# Recognition of a PAS domain by a nanobody

The target, from a Neobacillus PAS domain S-box protein: MVSNIGQARIKKRELLEVFIKEFTKNNNSLLESQDSIFVIEFNGYLIFLNQTCTSLSGYTAEEAQTLSFLKLVSLDDIDKVYNHFLKTVEGNIQCFDCEIINKNGQRIEIHITKTPIIVDGEFVGVLAKANNQSKR

The starting nanobody: QVQLQESGGGLVQAGGSLRLSCAASGTTDEIVFMGWYRQAPGKEREFVATIADGGDAYYADSVKGRFTISRDNAKNTVYLQMNSLKPEDTAVYYCAVLELGGKLRVYWGQGTQVTVSS

Modelled complex:
Amino acid sequence: MVSNIGQARIKKRELLEVFIKEFTKNNNSLLESQDSIFVIEFNGYLIFLNQTCTSLSGYTAEEAQTLSFLKLVSLDDIDKVYNHFLKTVEGNIQCFDCEIINKNGQRIEIHITKTPIIVDGEFVGVLAKANNQSKR
Amino acid sequence: QVQLQESGGGLVQAGGSLRLSCAASGTTDEIVFMGWYRQAPGKEREFVATIADGGDAYYADSVKGRFTISRDNAKNTVYLQMNSLKPEDTAVYYCAVLELGGKLRVYWGQGTQVTVSS
Repeated sequence: MVSNIGQARIKKRELLEVFIKEFTKNNNSLLESQDSIFVIEFNGYLIFLNQTCTSLSGYTAEEAQTLSFLKLVSLDDIDKVYNHFLKTVEGNIQCFDCEIINKNGQRIEIHITKTPIIVDGEFVGVLAKANNQSKR
Repeated sequence: QVQLQESGGGLVQAGGSLRLSCAASGTTDEIVFMGWYRQAPGKEREFVATIADGGDAYYADSVKGRFTISRDNAKNTVYLQMNSLKPEDTAVYYCAVLELGGKLRVYWGQGTQVTVSS
């Protein structure tokens, strides 16, 4: 018998995958914009990235799916980014600036908006939109 | 509901070490992050470290290299090994967990005092 803990994770993953499918179907112009769009799964791992996000971060979509959202964050900003994630989990939209370090070691300043993804009253993940402030 | 029990605080000389523990009990869904915050008198509670269920650990800049967070998923317990302690580390240390339930919830412990004398 699969444990009750494992079943909750599977169900939330399935709800999130349905959301991502519908989101990508209905938001093509946003996904092709100059903004990085990505989805953080309920356990902190990246599950979706648009092309702008893969270009900025230097990670392919496959590589990123093994990465926590904190992996790219500079040491000075780990606390800020994690605290904002906890507030987003609690249902609050969060906007803030932070510094990431991409795969090539470049420091990039971003402005990021994190929006909770709620499906049937359940938090299943975070939708994130980031702009590169270093080149704007 | 998740209940958190911290232990391991105390008084220690500067340069010394302490190991904090926090056990989560009760009927729980998956605990996806376990971590530590601290609060010194008259200051805001601040992040210290967090560890994901897969073992990836993240630290505040002020403690990186001196503190090590770890977790035992079978026991739902998180540990904080604190080395090279400084008087500035004096605070009440709080365990915090993020539980994956019907609603994701952050649970907080009662706190354990760490005092570092010079």

The site combined a basic helix bearing target Arg9 and Lys12 with a largely hydrophobic surface including target Phe42, Leu70, Ile78, Tyr82, Phe85 and Val89. The nanobody engaged it with all three binding loops (CDRs) and part of its framework.

All structures here were predicted, and the binding outcomes were computed from them, not measured. Each mutant was made from the best design so far, called the reference. Numbering is sequential along each chain, and residues belong to the binder unless marked as the target's.

## Mutant 1

Glu30Arg, Phe33Asp, Thr50Leu and Gly54Ser came together. Glu30 had formed a salt bridge with target Arg9, Phe33 and Thr50 had met target Tyr82, and Gly54 had grazed target Tyr45.

The set was a large loss for predicted binding. No reliable pose emerged, but charge repulsion at position 30 and a carboxylate among aromatic rings at 33 were plausible causes.

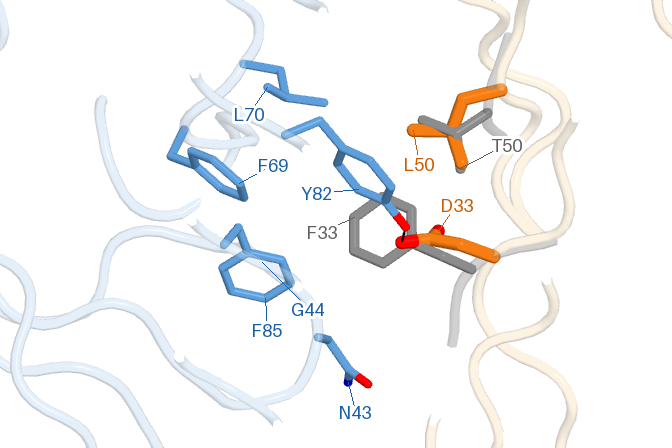
Phe33Asp and Thr50Leu near target Tyr82 and Phe85, with old side chains gray, new ones orange and target residues blue. Here and below, any dashes link polar atoms that lie close in one sampled model; the text follows the consensus of the predictions, so the two can differ.

## Mutant 2

Leu100Val shortened a CDR3 side chain lying against target Arg9, Lys12 and Phe42, while Arg105Lys changed one without a steady partner.

Introducing the pair gave tighter predicted binding, and this mutant became the reference. Val100 kept target Phe42 and hydrogen-bonded through its backbone to target Lys12, while CDR1 gained contacts on the same helix. The smaller residue may have allowed closer seating, although neither mutation was tested alone.

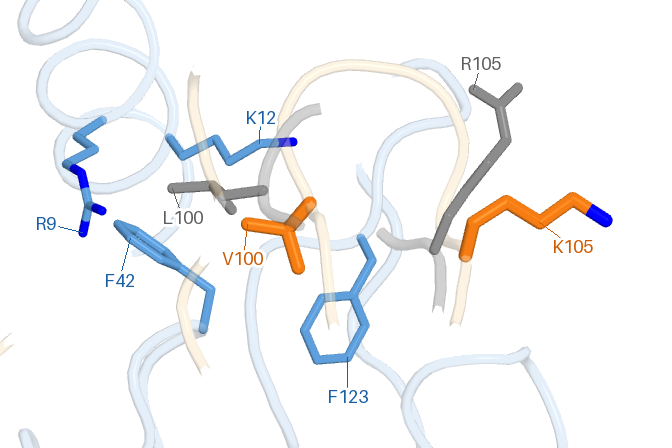
Leu100Val and Arg105Lys, with target Arg9, Lys12 and Phe42.

## Mutant 3

This mutant combined Thr50Val, Tyr58Val, Leu98Ile and Gly101Tyr. Thr50 had hydrogen-bonded to target Tyr82, and Tyr58 had covered target Leu70 and Ile78. Leu98 had met target Val89, and Gly101 had skimmed target Lys12.

Under these mutations, modelled binding was far worse. The pose was uncertain, so the missing Thr50 hydroxyl and Tyr58 ring were only suspects.

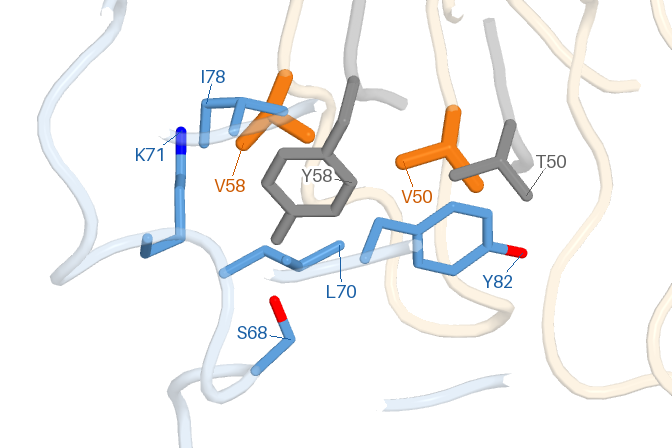
Tyr58Val and Thr50Val, with target Leu70, Ile78 and Tyr82.

## Mutant 4

Phe33Ile replaced a CDR1 ring set among target Gly44, Phe69, Tyr82 and Phe85. Leu104Ser replaced a CDR3 contact with target Val89, Glu90 and Phe123.

The mutant's predicted binding was greatly diminished. Ile33 no longer reached target Gly44 or Phe69, and Ser104 hardly met its neighbours. Both probably left hydrophobic surface poorly covered.

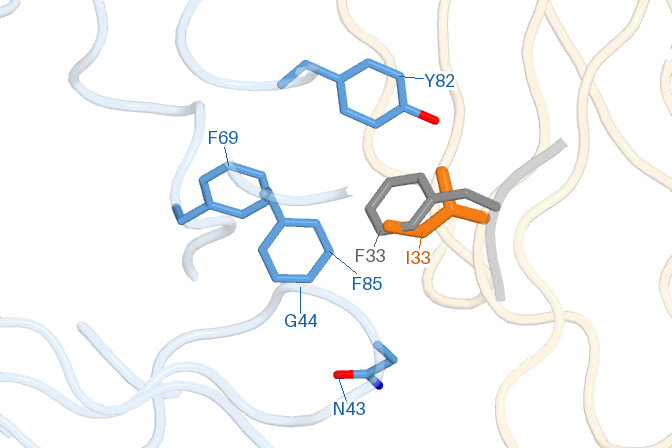
Phe33Ile, with target Phe69, Tyr82 and Phe85.

## Mutant 5

Leu104Pro alone changed the residue resting on target Val89, Glu90 and Phe123.

It was a gain for predicted binding and was carried forward. Pro104 retained target Val89 and Phe123, and the Val106 backbone gained a hydrogen bond to target Glu90, although CDR1 lost some contacts. Proline may have stiffened CDR3 while keeping a nonpolar face.

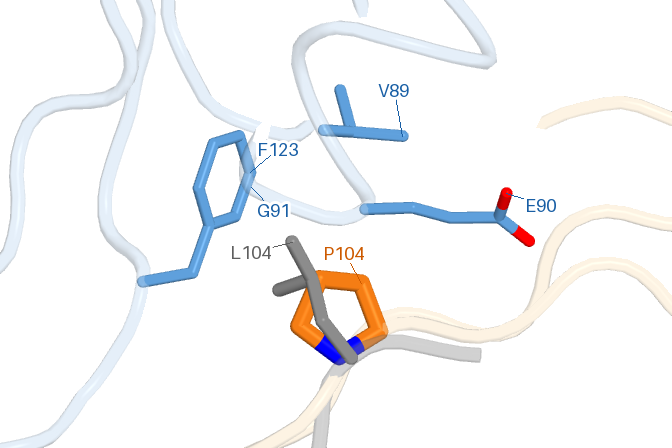
Leu104Pro, with target Val89, Glu90 and Phe123.

## Mutant 6

Asp29Tyr, Ala57Thr, Val100Phe and Lys105Arg were combined. Of the old residues, only Val100 had made substantial contact, with target Lys12, Phe42 and Phe123.

Introducing them gave much looser computed binding. Phe100 lost target Lys12, Phe33 lost target Phe69, and the other new residues added no contacts. A ring at 100 may have been too bulky.

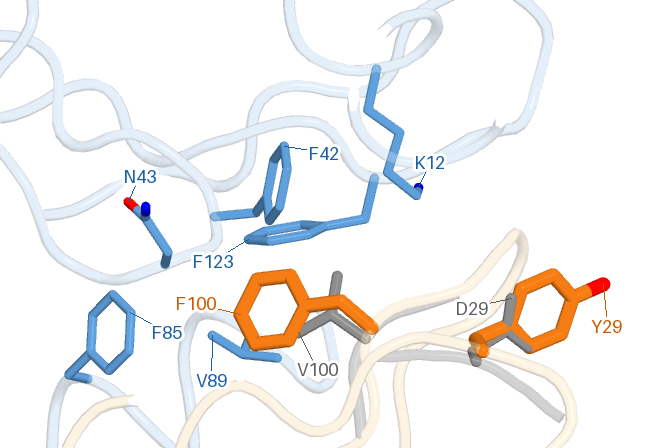
Val100Phe and Asp29Tyr, with target Lys12, Phe42 and Phe123.

## Mutant 7

Gly101Ala and Gly102Glu added side chains where the CDR3 backbone had hydrogen-bonded to target Lys12 and Phe123, respectively.

Under this pair, predicted binding was essentially unaffected, and the reference stayed. Ala101 kept its bond, whereas Glu102 had no stable partner. A backbone bond from Val100 to target Lys12 perhaps compensated.

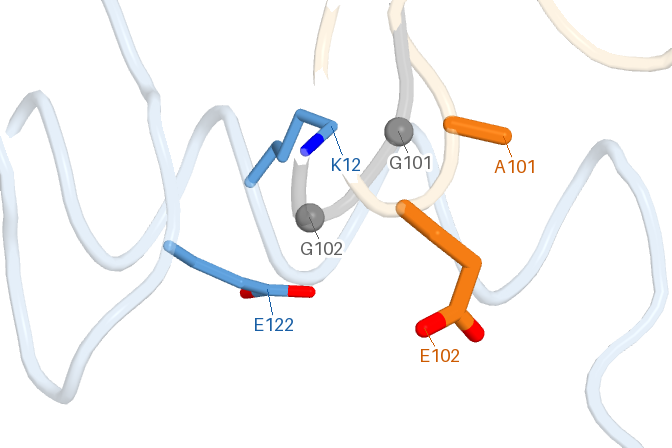
Gly102Glu and Gly101Ala, with target Lys12 and Glu122.

## Mutant 8

Gly102Asn altered the backbone partner of target Phe123, and Pro104Phe enlarged the residue against target Val89 and Phe123.

This mutant's modelled binding was sharply diminished. Asn102 lost the backbone bond, and although Phe104 reached further across the surface, Val100 left target Lys12 and Phe123. The larger ring may have displaced the loop.

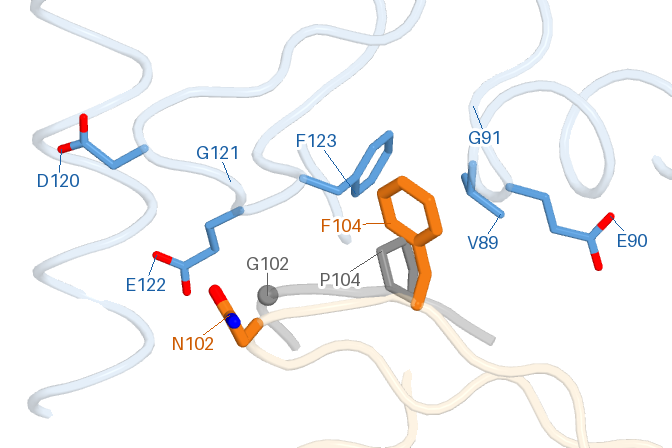
Pro104Phe and Gly102Asn, with target Val89, Glu122 and Phe123.

## Mutant 9

Val32Arg and Phe33Asp put charges where nonpolar residues had met target Asn43 and the aromatic cluster. Thr50Ser and Tyr58Phe changed the hydrogen-bond partners of target Tyr82 and Ser68.

Together they were a heavy loss for predicted binding. The complex could not be placed reliably, as in mutant 1, which cast suspicion on the shared Phe33Asp without isolating it.

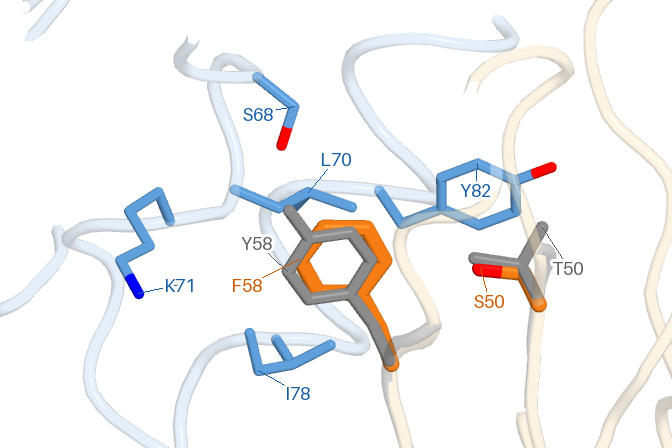
Tyr58Phe and Thr50Ser laid onto the reference pose, with target Ser68, Leu70 and Tyr82.

## Mutant 10

The mutations were Asp29Phe, Glu30Asp, Asp53Ile and Gly102Arg. Asp29 had brushed target Ile5, Glu30 and Asp53 had both paired with target Arg9, and Gly102 had bonded to the backbone of target Phe123.

Introducing them gave tighter predicted binding and a new reference. Arg102 kept the backbone bond, formed a salt bridge with target Glu122 and hydrogen-bonded to the backbone of target Asp120. Phe29 settled on target Ala8, and Asp30 still held target Arg9. The additions apparently outweighed the salt bridge lost at 53.

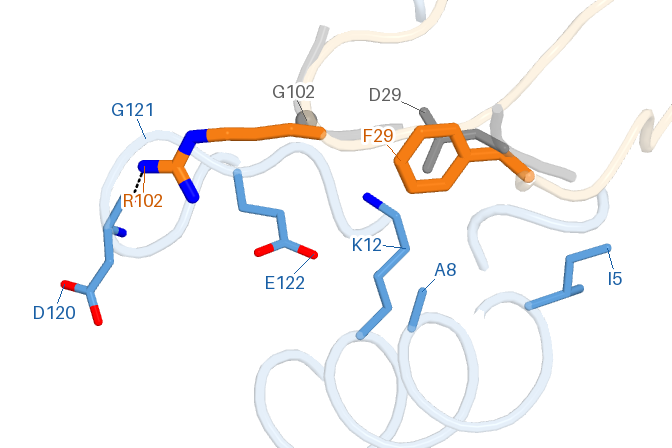
Gly102Arg and Asp29Phe, with target Ala8, Asp120 and Glu122.

## Mutant 11

Tyr58Trp enlarged a CDR2 ring that had hydrogen-bonded to target Ser68 and rested on target Leu70, Lys71 and Ile78.

Under this mutation, computed binding was worse. Trp58 kept much of the packing but lost the hydrogen bond and target Lys71, suggesting that tyrosine's shape and hydroxyl suited the site.

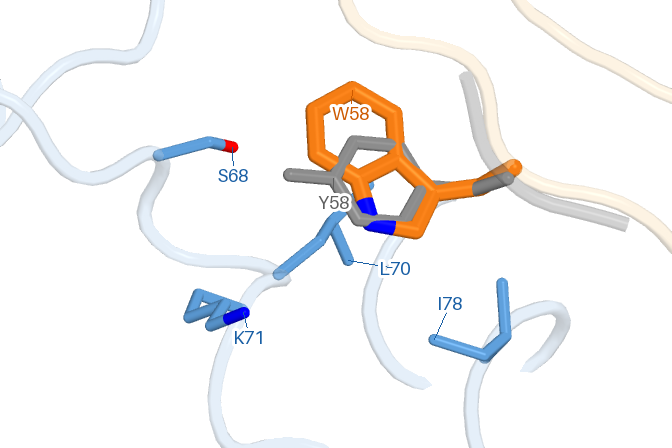
Tyr58Trp, with target Ser68, Leu70, Lys71 and Ile78.

## Mutant 12

Asp30Glu and Ile53Asp restored the starting acids, replacing a partner of target Arg9 and a marginal contact with target Asn43. Arg102Ile and Pro104Ala changed residues against target Glu122 and Val89, respectively.

The mutant's predicted binding was roughly preserved, and the reference stood. Ile102 kept the backbone bond but not the salt bridge, a loss perhaps offset by Asp53 pairing again with target Arg9. Ala104 touched the same residues as proline.

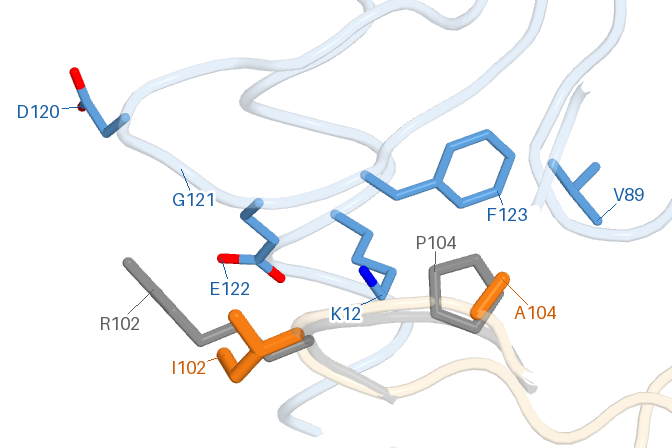
Arg102Ile and Pro104Ala, with target Val89, Glu122 and Phe123.

## Mutant 13

Tyr58Ser removed the ring spanning target Ser68, Leu70, Lys71 and Ile78, while Gly101Ala altered a backbone partner of target Lys12.

The pair was a large loss for modelled binding. Ser58 no longer reached target Ser68 or Lys71, and neighbouring Asp56 rearranged its hydrogen bonds. Since Ala101 kept its bond and had been tolerated in mutant 7, the missing ring was the likelier cause.

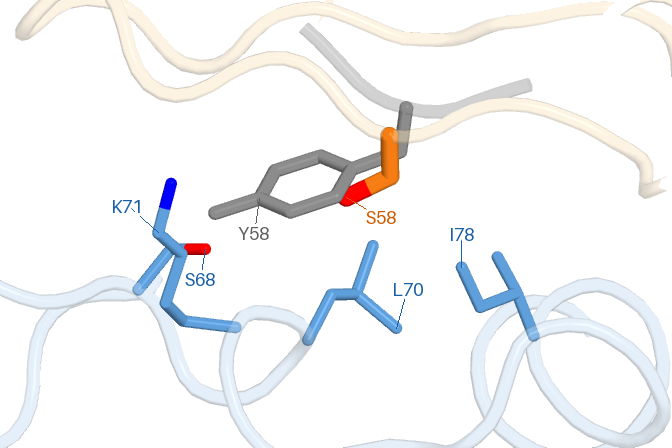
Tyr58Ser, with target Ser68, Leu70, Lys71 and Ile78.

## Mutant 14

Asp30Ile, Tyr58Leu, Tyr59Ala and Val100Trp spanned all three loops. Asp30 had paired with target Arg9, Tyr58 had bonded to target Ser68, Tyr59 had grazed target Leu75, and Val100 had met target Phe42.

Introducing them gave far looser predicted binding. Without a dependable pose, lost polar bonds and crowding at 100 remained conjectures.

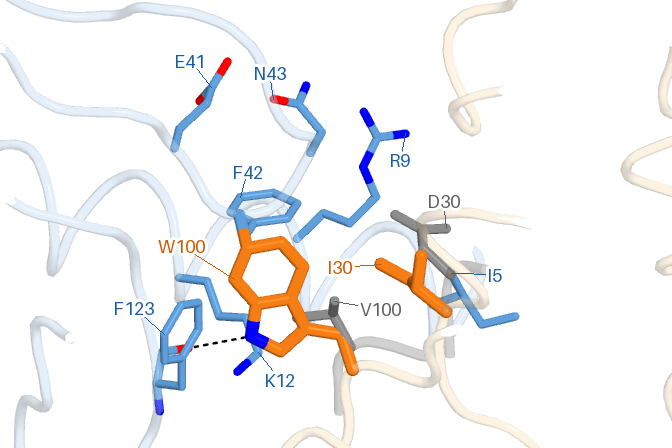
Val100Trp and Asp30Ile, with target Arg9, Lys12 and Phe42.

## Mutant 15

Gly54Leu and Asp56Trp changed residues beside target Tyr45, to which Asp56 had hydrogen-bonded. Tyr58Phe removed the hydroxyl bonded to target Ser68, and Val100Gln altered a contact with target Lys12, Phe42 and Phe123.

This mutant's computed binding was greatly diminished. Leu54 and Trp56 lay against target Tyr45, but both CDR2 hydrogen bonds at 56 and 58 were gone. Gln100 bonded to the backbone of target Phe42 but left target Phe123. The new contacts seemingly could not replace the old.

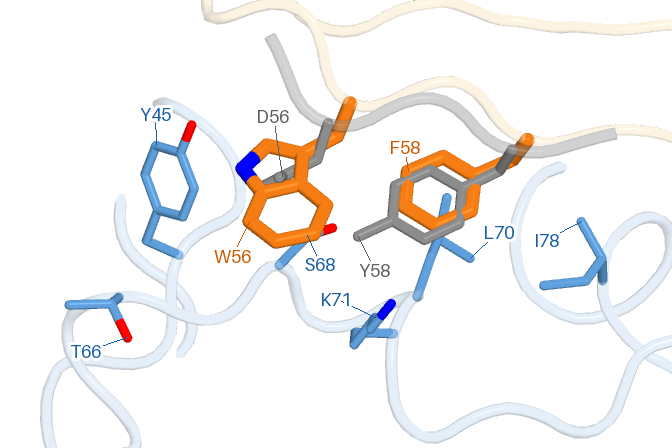
Tyr58Phe and Asp56Trp, with target Tyr45, Ser68 and Lys71.

## The resulting design

Mutant 10 was the best overall, with predicted binding far better than the start's. It carried Asp29Phe, Glu30Asp, Asp53Ile, Leu100Val, Gly102Arg, Leu104Pro and Arg105Lys.

Its sequence: QVQLQESGGGLVQAGGSLRLSCAASGTTFDIVFMGWYRQAPGKEREFVATIAIGGDAYYADSVKGRFTISRDNAKNTVYLQMNSLKPEDTAVYYCAVLEVGRKPKVYWGQGTQVTVSS

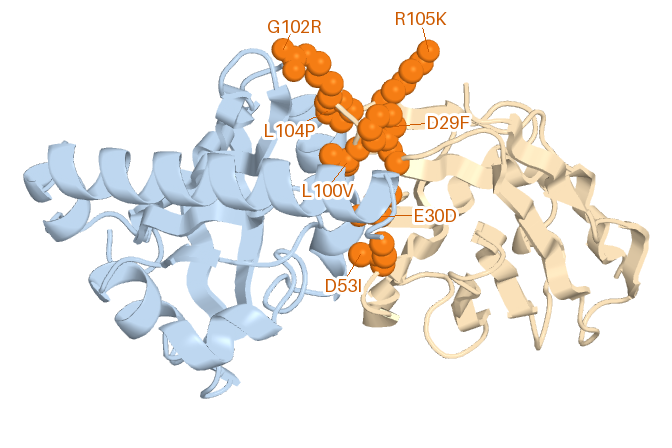
The final complex, with the target pale blue, the binder pale orange and side chains that differ from the start as orange spheres.

## What this target wants

The predictions favored an aromatic core edged with hydrogen bonds: Phe33 among the target's rings, Tyr58 at target Ser68, Thr50 at target Tyr82 and Asp56 at target Tyr45. Of these, only Tyr58 was tested alone. Framework Tyr37 and Phe47 also contacted the target but were never varied.

Around this core, they favored an acid at 30 facing target Arg9, compact valine at 100 and a small nonpolar residue, notably proline, at 104. Arginine at 102 complemented target Glu122, although isoleucine served about as well in a mutant that restored Asp53.

The predictions argued against replacing Tyr58 and, on the evidence of combined mutations, against charge at 33, losing the acid at 30, serine at 104 and bulky rings at 100 or 104.